# Nanobody variants against a DUF669 domain-containing protein

The target is a DUF669 domain-containing protein from Listeriaceae.

Target sequence: MYNVDTTKGLNQRVEAGTYEVFINNMSEEALPSGKEFISVDILIRNDVQQPFQDRQFKERLWMKKDGTGYVLALLGSIKKAFGNEGEFNYPSFAEMREDFLRKPFQVKIDWATTKNEATGKEYTNLNFLEVNPTTLSALNHQFTAKQQPREPLNITDNDLPF

Starting nanobody, numbered sequentially rather than by an antibody scheme: QVQLVETGGGLVQPGGSLRLSCTASGYLSRFHPMNWVRQAPGKGLEWLSGIEGEDGSTYYVDSVKGRFTISRDNAKNTLYLQMNSLQPDDTAVYFCARGPYFSEDLEDLAYWGQGTQVTVSS

Predicted structure:
């Protein structure tokens, strides 16, 4: 049996839509400028019938201007989507990371194109519109060699300029 | 599709007040810091104020501190700029803008509205 799926092309951007996903990796990183962020690698699971299976996109959770911590609101929404309410405190990044890895949830995403008025450049940016509980709690995703959790993951499908 | 649309500009007398609104046509996420930027006639763009995504911390350029107040209402997908004690040199087109992280560097603001005119004149 041969299955050709146009949503799995290397150069094709994940389209706006609702997807069943999980976090495959999280890492603390910095730009060359020194601006710090948590890189969150979100993977479209292949055990749910949906377009763009196996595609990955990244979200960055940036350090606040005052240096007091990262903006973690997205993880709060994801934790709620796991079925948990309240405040959750982690003594380390590693403990937080382990609490979020490989747990399924659903996202609704869209793209927005605008022009930077200072530079004249056009940007197409990914926006998370909704974060919802998964419709299939059992995660039976079939990992490829590229997706294996040998750290760090290489730069892979990057659908965003950030 | 997310668009940023500014409203609330107009003509005011010196010393007057205006409140600008920036409404997202799709979604204004609490994850994104938001900013106000202006361009006076014949001048470059000037960052004025920003608000952090999660904790709502606010920042201002010195020339507007105490006169301008940035705020937002995530339930209405709306960012605000309350401008008091307006003077003629506040005359400008006012833009809302955002990027992935808080930055006063305009090159980091990847998403911009179309702008609204504020004119301070007697």
């Amino acid at each position: 049996m041969y299955n050709v799926d146009t949503t799995k092309g290397l150069n094709q951007r994940v389209e706006a839509g609702t997807y069943e996903v999980f976090i495959n990796n999280m890492s603390e990183e910095a730009l060359p400028s020194g601006k710090e962020f948590i890189s969150v690698d979100i993977l479209i699971r292949n055990d749910v019938q949906q377009p763009f299976q196996d595609r990955q996109f990244k979200e960055r959770l940036w350090m606040k201007k005052d240096g007091t911590g990262y903006v973690l609101a997205l993880l709060g929404s994801i934790k709620k989507a796991f079925g948990n309410e309240g405040e959750f405190n982690y003594p380390s990044f590693a403990e937080m990371r382990e609490d979020f890895l490989r747990k399924p949830f659903q996202v609704k995403i869209d793209w927005a194109t605008t022009k930077n008025e200072a530079t004249g450049k056009e940007y197409t940016n990914l926006n998370f519109l909704e974060v919802n509980p998964t419709t299939l709690s059992a995660l039976n995703h079939q990992f490829t060699a590229k997706q294996q959790p040998r750290e760090p993951l290489n730069i892979t499908d990057n659908d965003l300029p950030f | 599709q997310v668009q940023l649309v500014e409203t609330g500009g107009g003509l005011v007398q010196p010393g007057g007040s205006l409140r600008l609104s920036c409404t997202a046509s799709g979604y204004l996420s609490r994850f994104h810091p938001m900013n106000w930027v202006r361009q006076a006639p014949g001048k470059g763009l000037e960052w004025l104020s920003g608000i952090e995504g999660e904790d709502g911390s606010t920042y201002y350029v010195d020339s507007v501190k105490g006169r301008f107040t940035i705020s937002r209402d995530n339930a209405k997908n709306t960012l605000y700029l309350q401008m008091n004690s307006l003077q003629p040199d506040d005359t400008a087109v006012y833009f809302c803008a955002r990027g992935p992280y808080f930055s006063e560097d305009l090159e980091d603001l990847a998403y911009w509205g179309q702008g609204t005119q504020v004119t301070v004149s007697s």

Every structure and outcome here is computed, and none rests on a measurement.

## Candidate 1: leucine 109 to glycine

Changing leucine 109 to glycine in the binder's CDR3 is predicted to diminish binding sharply. Leu109 makes a backbone hydrogen bond to target Asn116, and the variant cannot be placed reliably on the target. Glycine could form the same bond, so the loss may reflect a looser loop without leucine's side chain. The starting design remains the parent sequence.

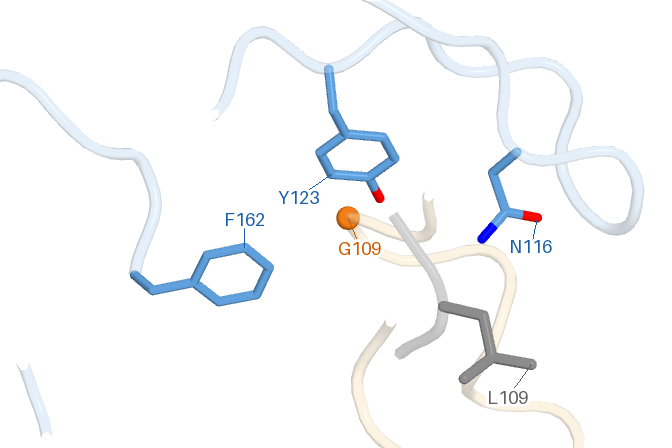
Leucine 109 to glycine, overlaid on the earlier pose, with the old side chain gray, the new residue orange and target Asn116, Tyr123 and Phe162 blue. Dashes in these pictures mark polar contacts in a single prediction; the description keeps to bonds found in a majority of the models.

## Candidate 2: glutamate 54 to phenylalanine

With glutamate 54 changed to phenylalanine in CDR2, the nanobody is predicted to bind far more weakly. Glu54 hydrogen-bonds to the backbone of target Leu72 and rests against Ala73, while the variant has no dependable binding mode. A phenyl ring cannot make that bond and may be too bulky here. The change is dropped.

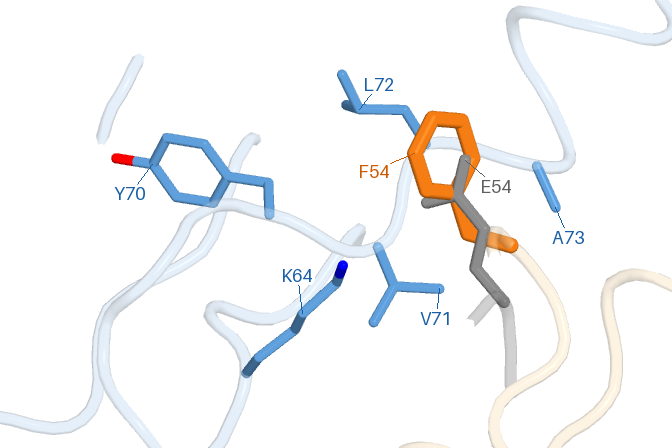
Glutamate 54 to phenylalanine beside target Lys64, Val71, Leu72 and Ala73.

## Candidate 3: proline 100 to glutamine and alanine 110 to aspartate

Two CDR3 changes, proline 100 to glutamine and alanine 110 to aspartate, are together predicted to boost binding. Previously, both residues touched target Phe162, with Pro100 also against target Trp62. Now both hydrogen-bond to target Asn125, and Asp110 adds a backbone hydrogen bond to target Thr114 and contact with Tyr123.

Polar side chains seem to suit the amide of Asn125, though neither change can be credited alone. This candidate becomes the parent sequence.

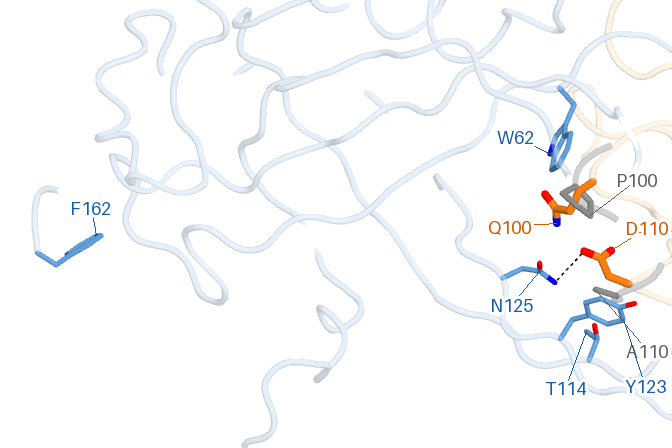
Proline 100 to glutamine and alanine 110 to aspartate, with target Trp62, Thr114, Tyr123, Asn125 and Phe162.

## Candidate 4: glutamate 52 to tryptophan

In CDR2, glutamate 52 to tryptophan is predicted to diminish binding greatly. Glu52 lies against target Lys64 and hydrogen-bonds to the backbone of Lys65. With tryptophan, no convincing complex emerges. The large indole probably fits poorly where a carboxylate accepts a hydrogen bond beside positive charges. Glutamate stays.

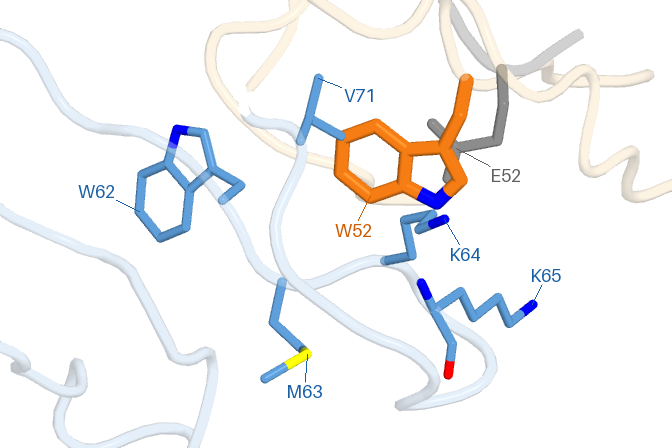
Glutamate 52 to tryptophan near target Trp62, Lys64, Lys65 and Val71.

## Candidate 5: phenylalanine 102 to methionine

Changing phenylalanine 102 to methionine in CDR3 gives a nanobody predicted to bind more tightly. Either side chain sits against target Lys65. Elsewhere, binder Arg30 recovers the hydrogen bond to target Ser77 seen in the starting design, and binder Asp55 settles against target Lys64. Flexible methionine may let the loops seat better, although its own contact does not explain the gain. The change is carried forward.

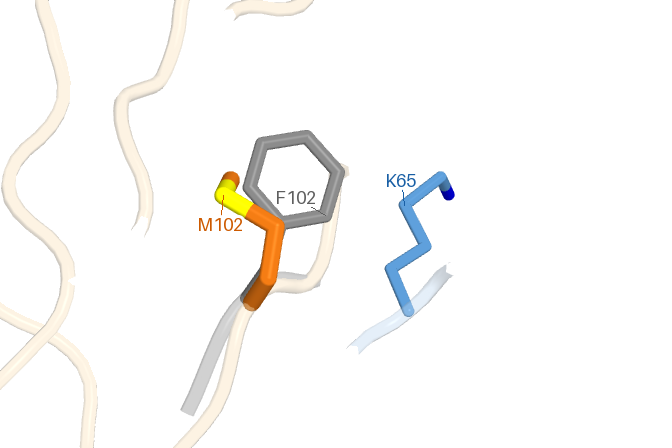
Phenylalanine 102 to methionine next to target Lys65.

## Candidate 6: glutamate 107 to asparagine

The CDR3 change glutamate 107 to asparagine is predicted to diminish binding. In the parent sequence, Glu107 contacts target Thr119 and forms a backbone hydrogen bond to Tyr123. Asparagine only grazes these residues and target Asn116, and binder Arg30 loses its bond to target Ser77. Since a backbone bond needs no particular side chain, asparagine may be shifting the loop. It is not kept.

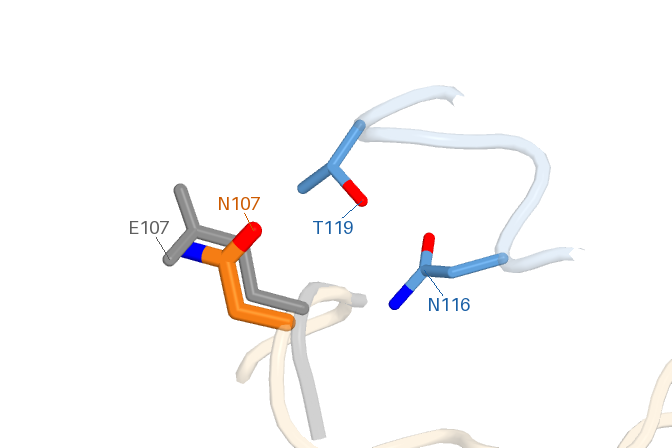
Glutamate 107 to asparagine with target Asn116 and Thr119.

## Candidate 7: glutamate 52 to tryptophan and arginine 98 to isoleucine

A nanobody combining glutamate 52 to tryptophan in CDR2 with arginine 98 to isoleucine in CDR3 is predicted to bind much more weakly. The changes remove the side chains that hydrogen-bond to the target's Lys65 backbone and Asn127, respectively, and the binding geometry becomes uncertain. Trp52 had a similar effect alone, so the cost of Ile98 is unknown. Neither is retained.

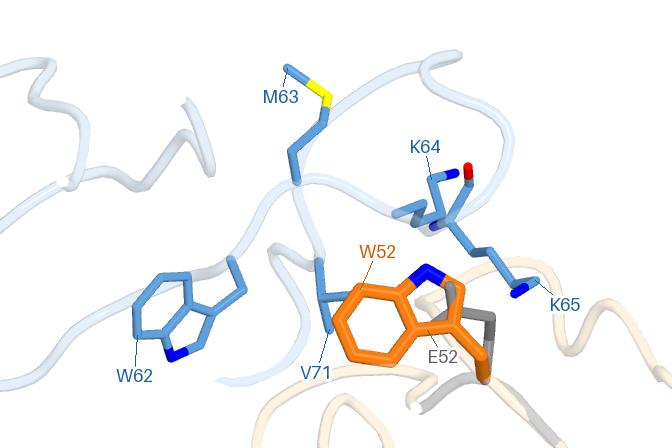
Glutamate 52 to tryptophan, overlaid on the earlier pose, near target Trp62, Lys64, Lys65 and Val71.

## Candidate 8: aspartate 110 to leucine

Changing aspartate 110 to leucine in CDR3 is predicted to diminish binding. Leucine still meets target Tyr123 but lacks aspartate's hydrogen bond to Asn125 and backbone bond to Thr114. Binder Glu107 switches its backbone bond from target Tyr123 to Asn116, and binder Glu54 leaves target Val71. Hydrophobic contact apparently cannot replace the polar bonds to these strands, so Asp110 stays.

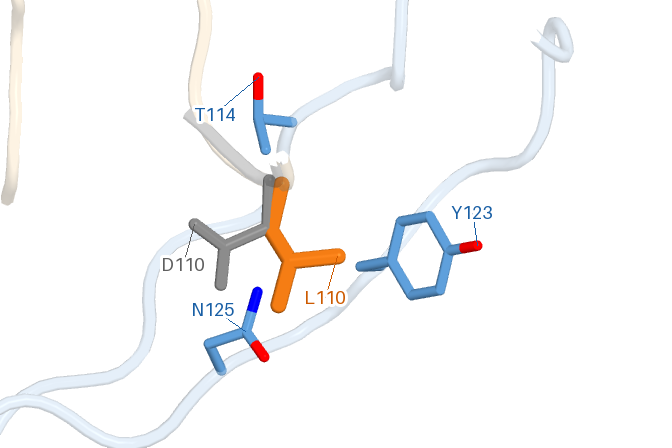
Aspartate 110 to leucine facing target Thr114, Tyr123 and Asn125.

## Candidate 9: arginine 98 to tyrosine and leucine 106 to valine

Together, arginine 98 to tyrosine and leucine 106 to valine, both in CDR3, are predicted to diminish binding substantially. Arg98 hydrogen-bonds to target Asn127, while Leu106 touches target Ala118 and makes a backbone bond to Asn116. Neither replacement holds a lasting contact.

Binder Glu104 gains contact with target Lys65, but binder Arg30, Glu54 and Asp55 lose interactions with target Ser77, Leu72 and Lys64, respectively. Such scattered losses suggest that the whole nanobody shifts, and either change could be responsible. The parent sequence stands.

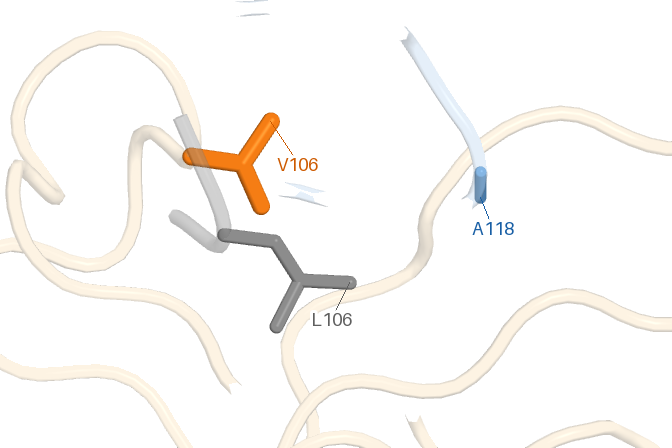
Leucine 106 to valine beside target Ala118.

## Candidate 10: tyrosine 27 to isoleucine and glutamate 107 to serine

Pairing tyrosine 27 to isoleucine in CDR1 with glutamate 107 to serine in CDR3 is predicted to leave binding about the same. Isoleucine contacts target Asn127 as tyrosine does. Serine gives up target Thr119 but, unlike asparagine, preserves the backbone bond to Tyr123. That bond may matter more than the charge at binder position 107, though the two changes could offset each other. Neither is adopted.

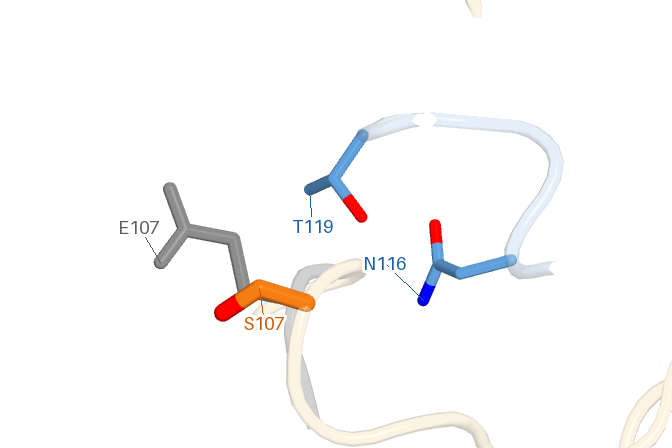
Glutamate 107 to serine with target Asn116 and Thr119.

## Candidate 11: leucine 28 to isoleucine and glycine 53 to proline

With leucine 28 to isoleucine in CDR1 and glycine 53 to proline in CDR2, the nanobody is predicted to bind more tightly. Position 28 trades contact with target Leu129 for a faint touch on Asn127. Proline rests on target Val71, which glycine hardly reached. Binder Glu54 gains a hydrogen bond to the backbone of target Ala73, while binder Asp55 loses its packing against target Lys64.

Proline may stiffen CDR2 in a useful shape, but the changes are not tested separately. Both enter the parent sequence.

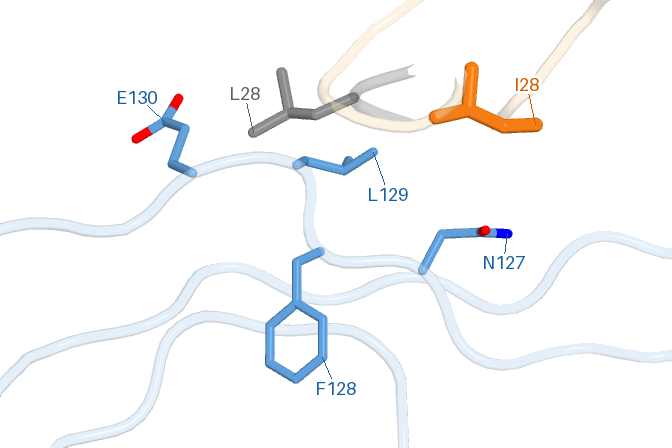
Leucine 28 to isoleucine alongside target Asn127, Phe128, Leu129 and Glu130.

## Candidate 12: glutamate 52 to glutamine

Glutamate 52 to glutamine in CDR2 is predicted to diminish binding sharply. Glutamine only skims target Lys64, Lys65 and Val71, losing glutamate's hydrogen bond to the Lys65 backbone. A new salt bridge from binder Glu54 to target Lys64 does not compensate. Glutamine is close to glutamate in size, so this result and the tryptophan one point to a need for the carboxylate itself. Glu52 is retained.

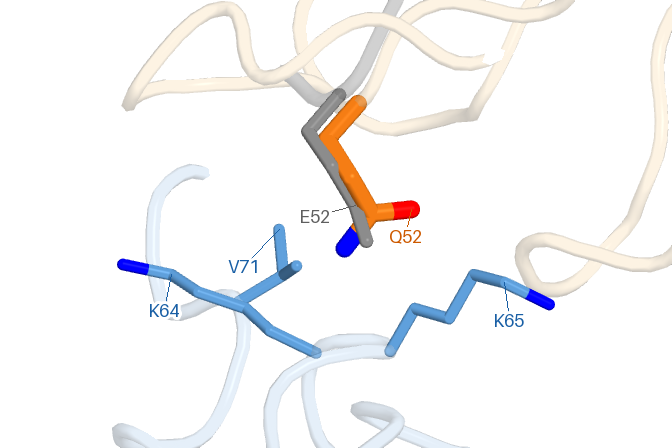
Glutamate 52 to glutamine near target Lys64, Lys65 and Val71.

## Candidate 13: tyrosine 59 to threonine and leucine 106 to histidine

This candidate carries tyrosine 59 to threonine in CDR2 and leucine 106 to histidine in CDR3, and is predicted to bind far more weakly. Position 59 loses target Lys65, and position 106 loses target Asn116 and Ala118. The backbone bonds from binder Glu107 to target Tyr123 and binder Leu109 to target Asn116 also disappear. Threonine may be too short and histidine may displace CDR3, but their shares cannot be separated. Both are dropped.

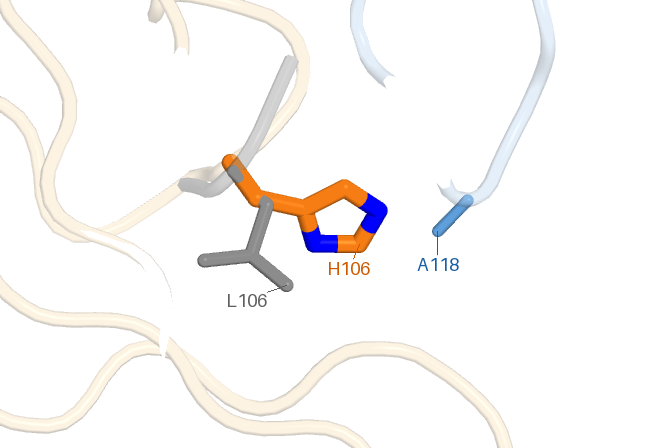
Leucine 106 to histidine beside target Ala118.

## Candidate 14: isoleucine 28 to asparagine and glutamate 52 to tryptophan

Combining isoleucine 28 to asparagine in CDR1 with glutamate 52 to tryptophan in CDR2 is predicted to diminish binding greatly. In the parent sequence, Ile28 just brushes target Asn127, while Glu52 engages target Lys64 and Lys65. The variant yields no trustworthy arrangement. Trp52 probably suffices to explain this, leaving the effect of Asn28 unresolved. The parent sequence is unchanged.

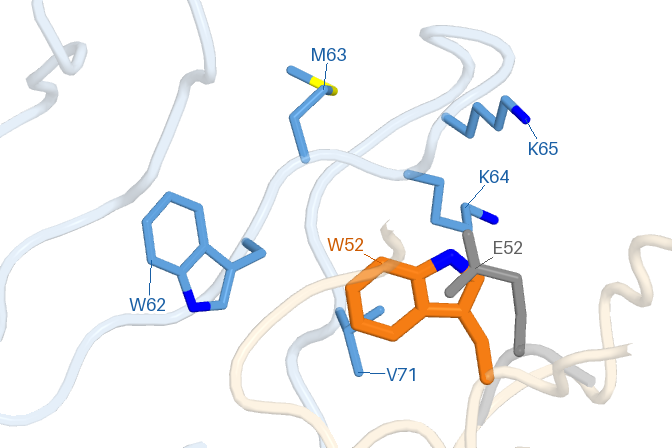
Glutamate 52 to tryptophan among target Trp62, Met63, Lys64, Lys65 and Val71.

## Candidate 15: glutamate 52 to glutamine and glutamate 104 to tryptophan

After changing glutamate 52 to glutamine in CDR2 and glutamate 104 to tryptophan in CDR3, the nanobody is predicted to bind much more weakly. Both changes remove negative charge near target Lys65, which Glu52 bonds to and Glu104 only lightly touches. The resulting complex is too uncertain to interpret. Gln52 is costly alone, so little can be inferred about Trp104. Neither is kept.

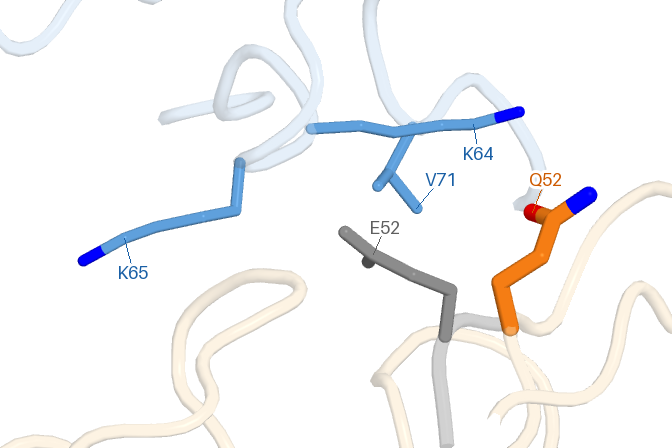
Glutamate 52 to glutamine with target Lys64, Lys65 and Val71.

## Candidate 16: serine 29 to phenylalanine

In CDR1, serine 29 to phenylalanine is predicted to boost binding. Neither residue contacts the target consistently, although binder Tyr111 gains a hydrogen bond to target Asn125. Direct contacts do not explain the result; the ring may act by shaping the binder's own loops. The change is carried forward.

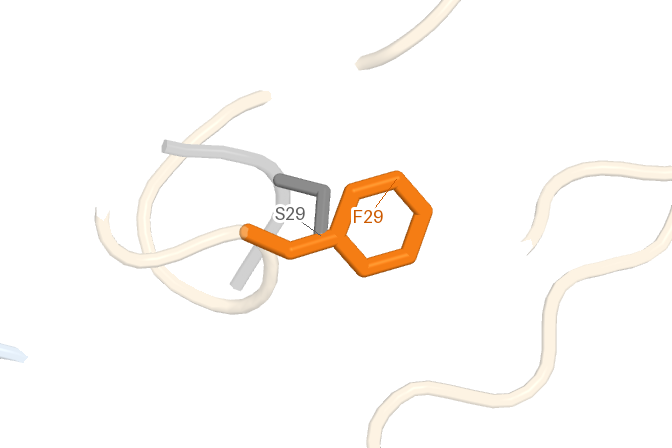
Serine 29 to phenylalanine, with no target residue near enough to draw.

## The resulting design

Candidate 16 is the best overall and is predicted to bind far more tightly than the starting nanobody. It carries the new residues Ile28, Phe29, Pro53, Gln100, Met102 and Asp110.

Final sequence: QVQLVETGGGLVQPGGSLRLSCTASGYIFRFHPMNWVRQAPGKGLEWLSGIEPEDGSTYYVDSVKGRFTISRDNAKNTLYLQMNSLQPDDTAVYFCARGQYMSEDLEDLDYWGQGTQVTVSS

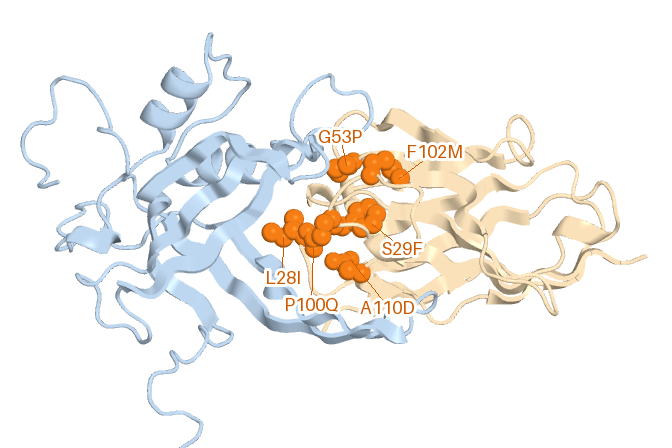
The whole final complex, with the target pale blue, the binder pale orange and side chains that differ from the start as orange spheres.

## What this target wants from a binder

In CDR2, the predictions favor acidic hydrogen-bond acceptors: Glu52 at the target's Lys64 and Lys65, and Glu54 at the backbone of target Leu72 and Ala73. In the best design, Pro53 meets target Val71, Asp55 forms a salt bridge with target Lys64, and Tyr59 lies against target Lys65.

In CDR3, they favor flexible methionine over phenylalanine at 102, and a loop whose residues 106, 107 and 109 keep their backbone bonds to target Asn116 and Tyr123, with leucine retained at 106 and 109. Polar groups suit target Asn125 and Asn127, supplied by binder Asp110, Tyr111 and Arg98.

CDR1 appears more tolerant, accepting changes at 27, 28 and 29. In the final model, Ile28 pairs backbones with target Phe128, Arg30 bonds to target Ser77, and Phe31 covers target Ala73 and Leu74.

The predictions disfavor neutral or bulky replacements for binder Glu52, phenylalanine at 54, asparagine at 107, glycine at 109 and leucine at 110. Replacing binder Tyr59, Arg98 or Leu106 also looks risky, although that evidence comes only from paired changes.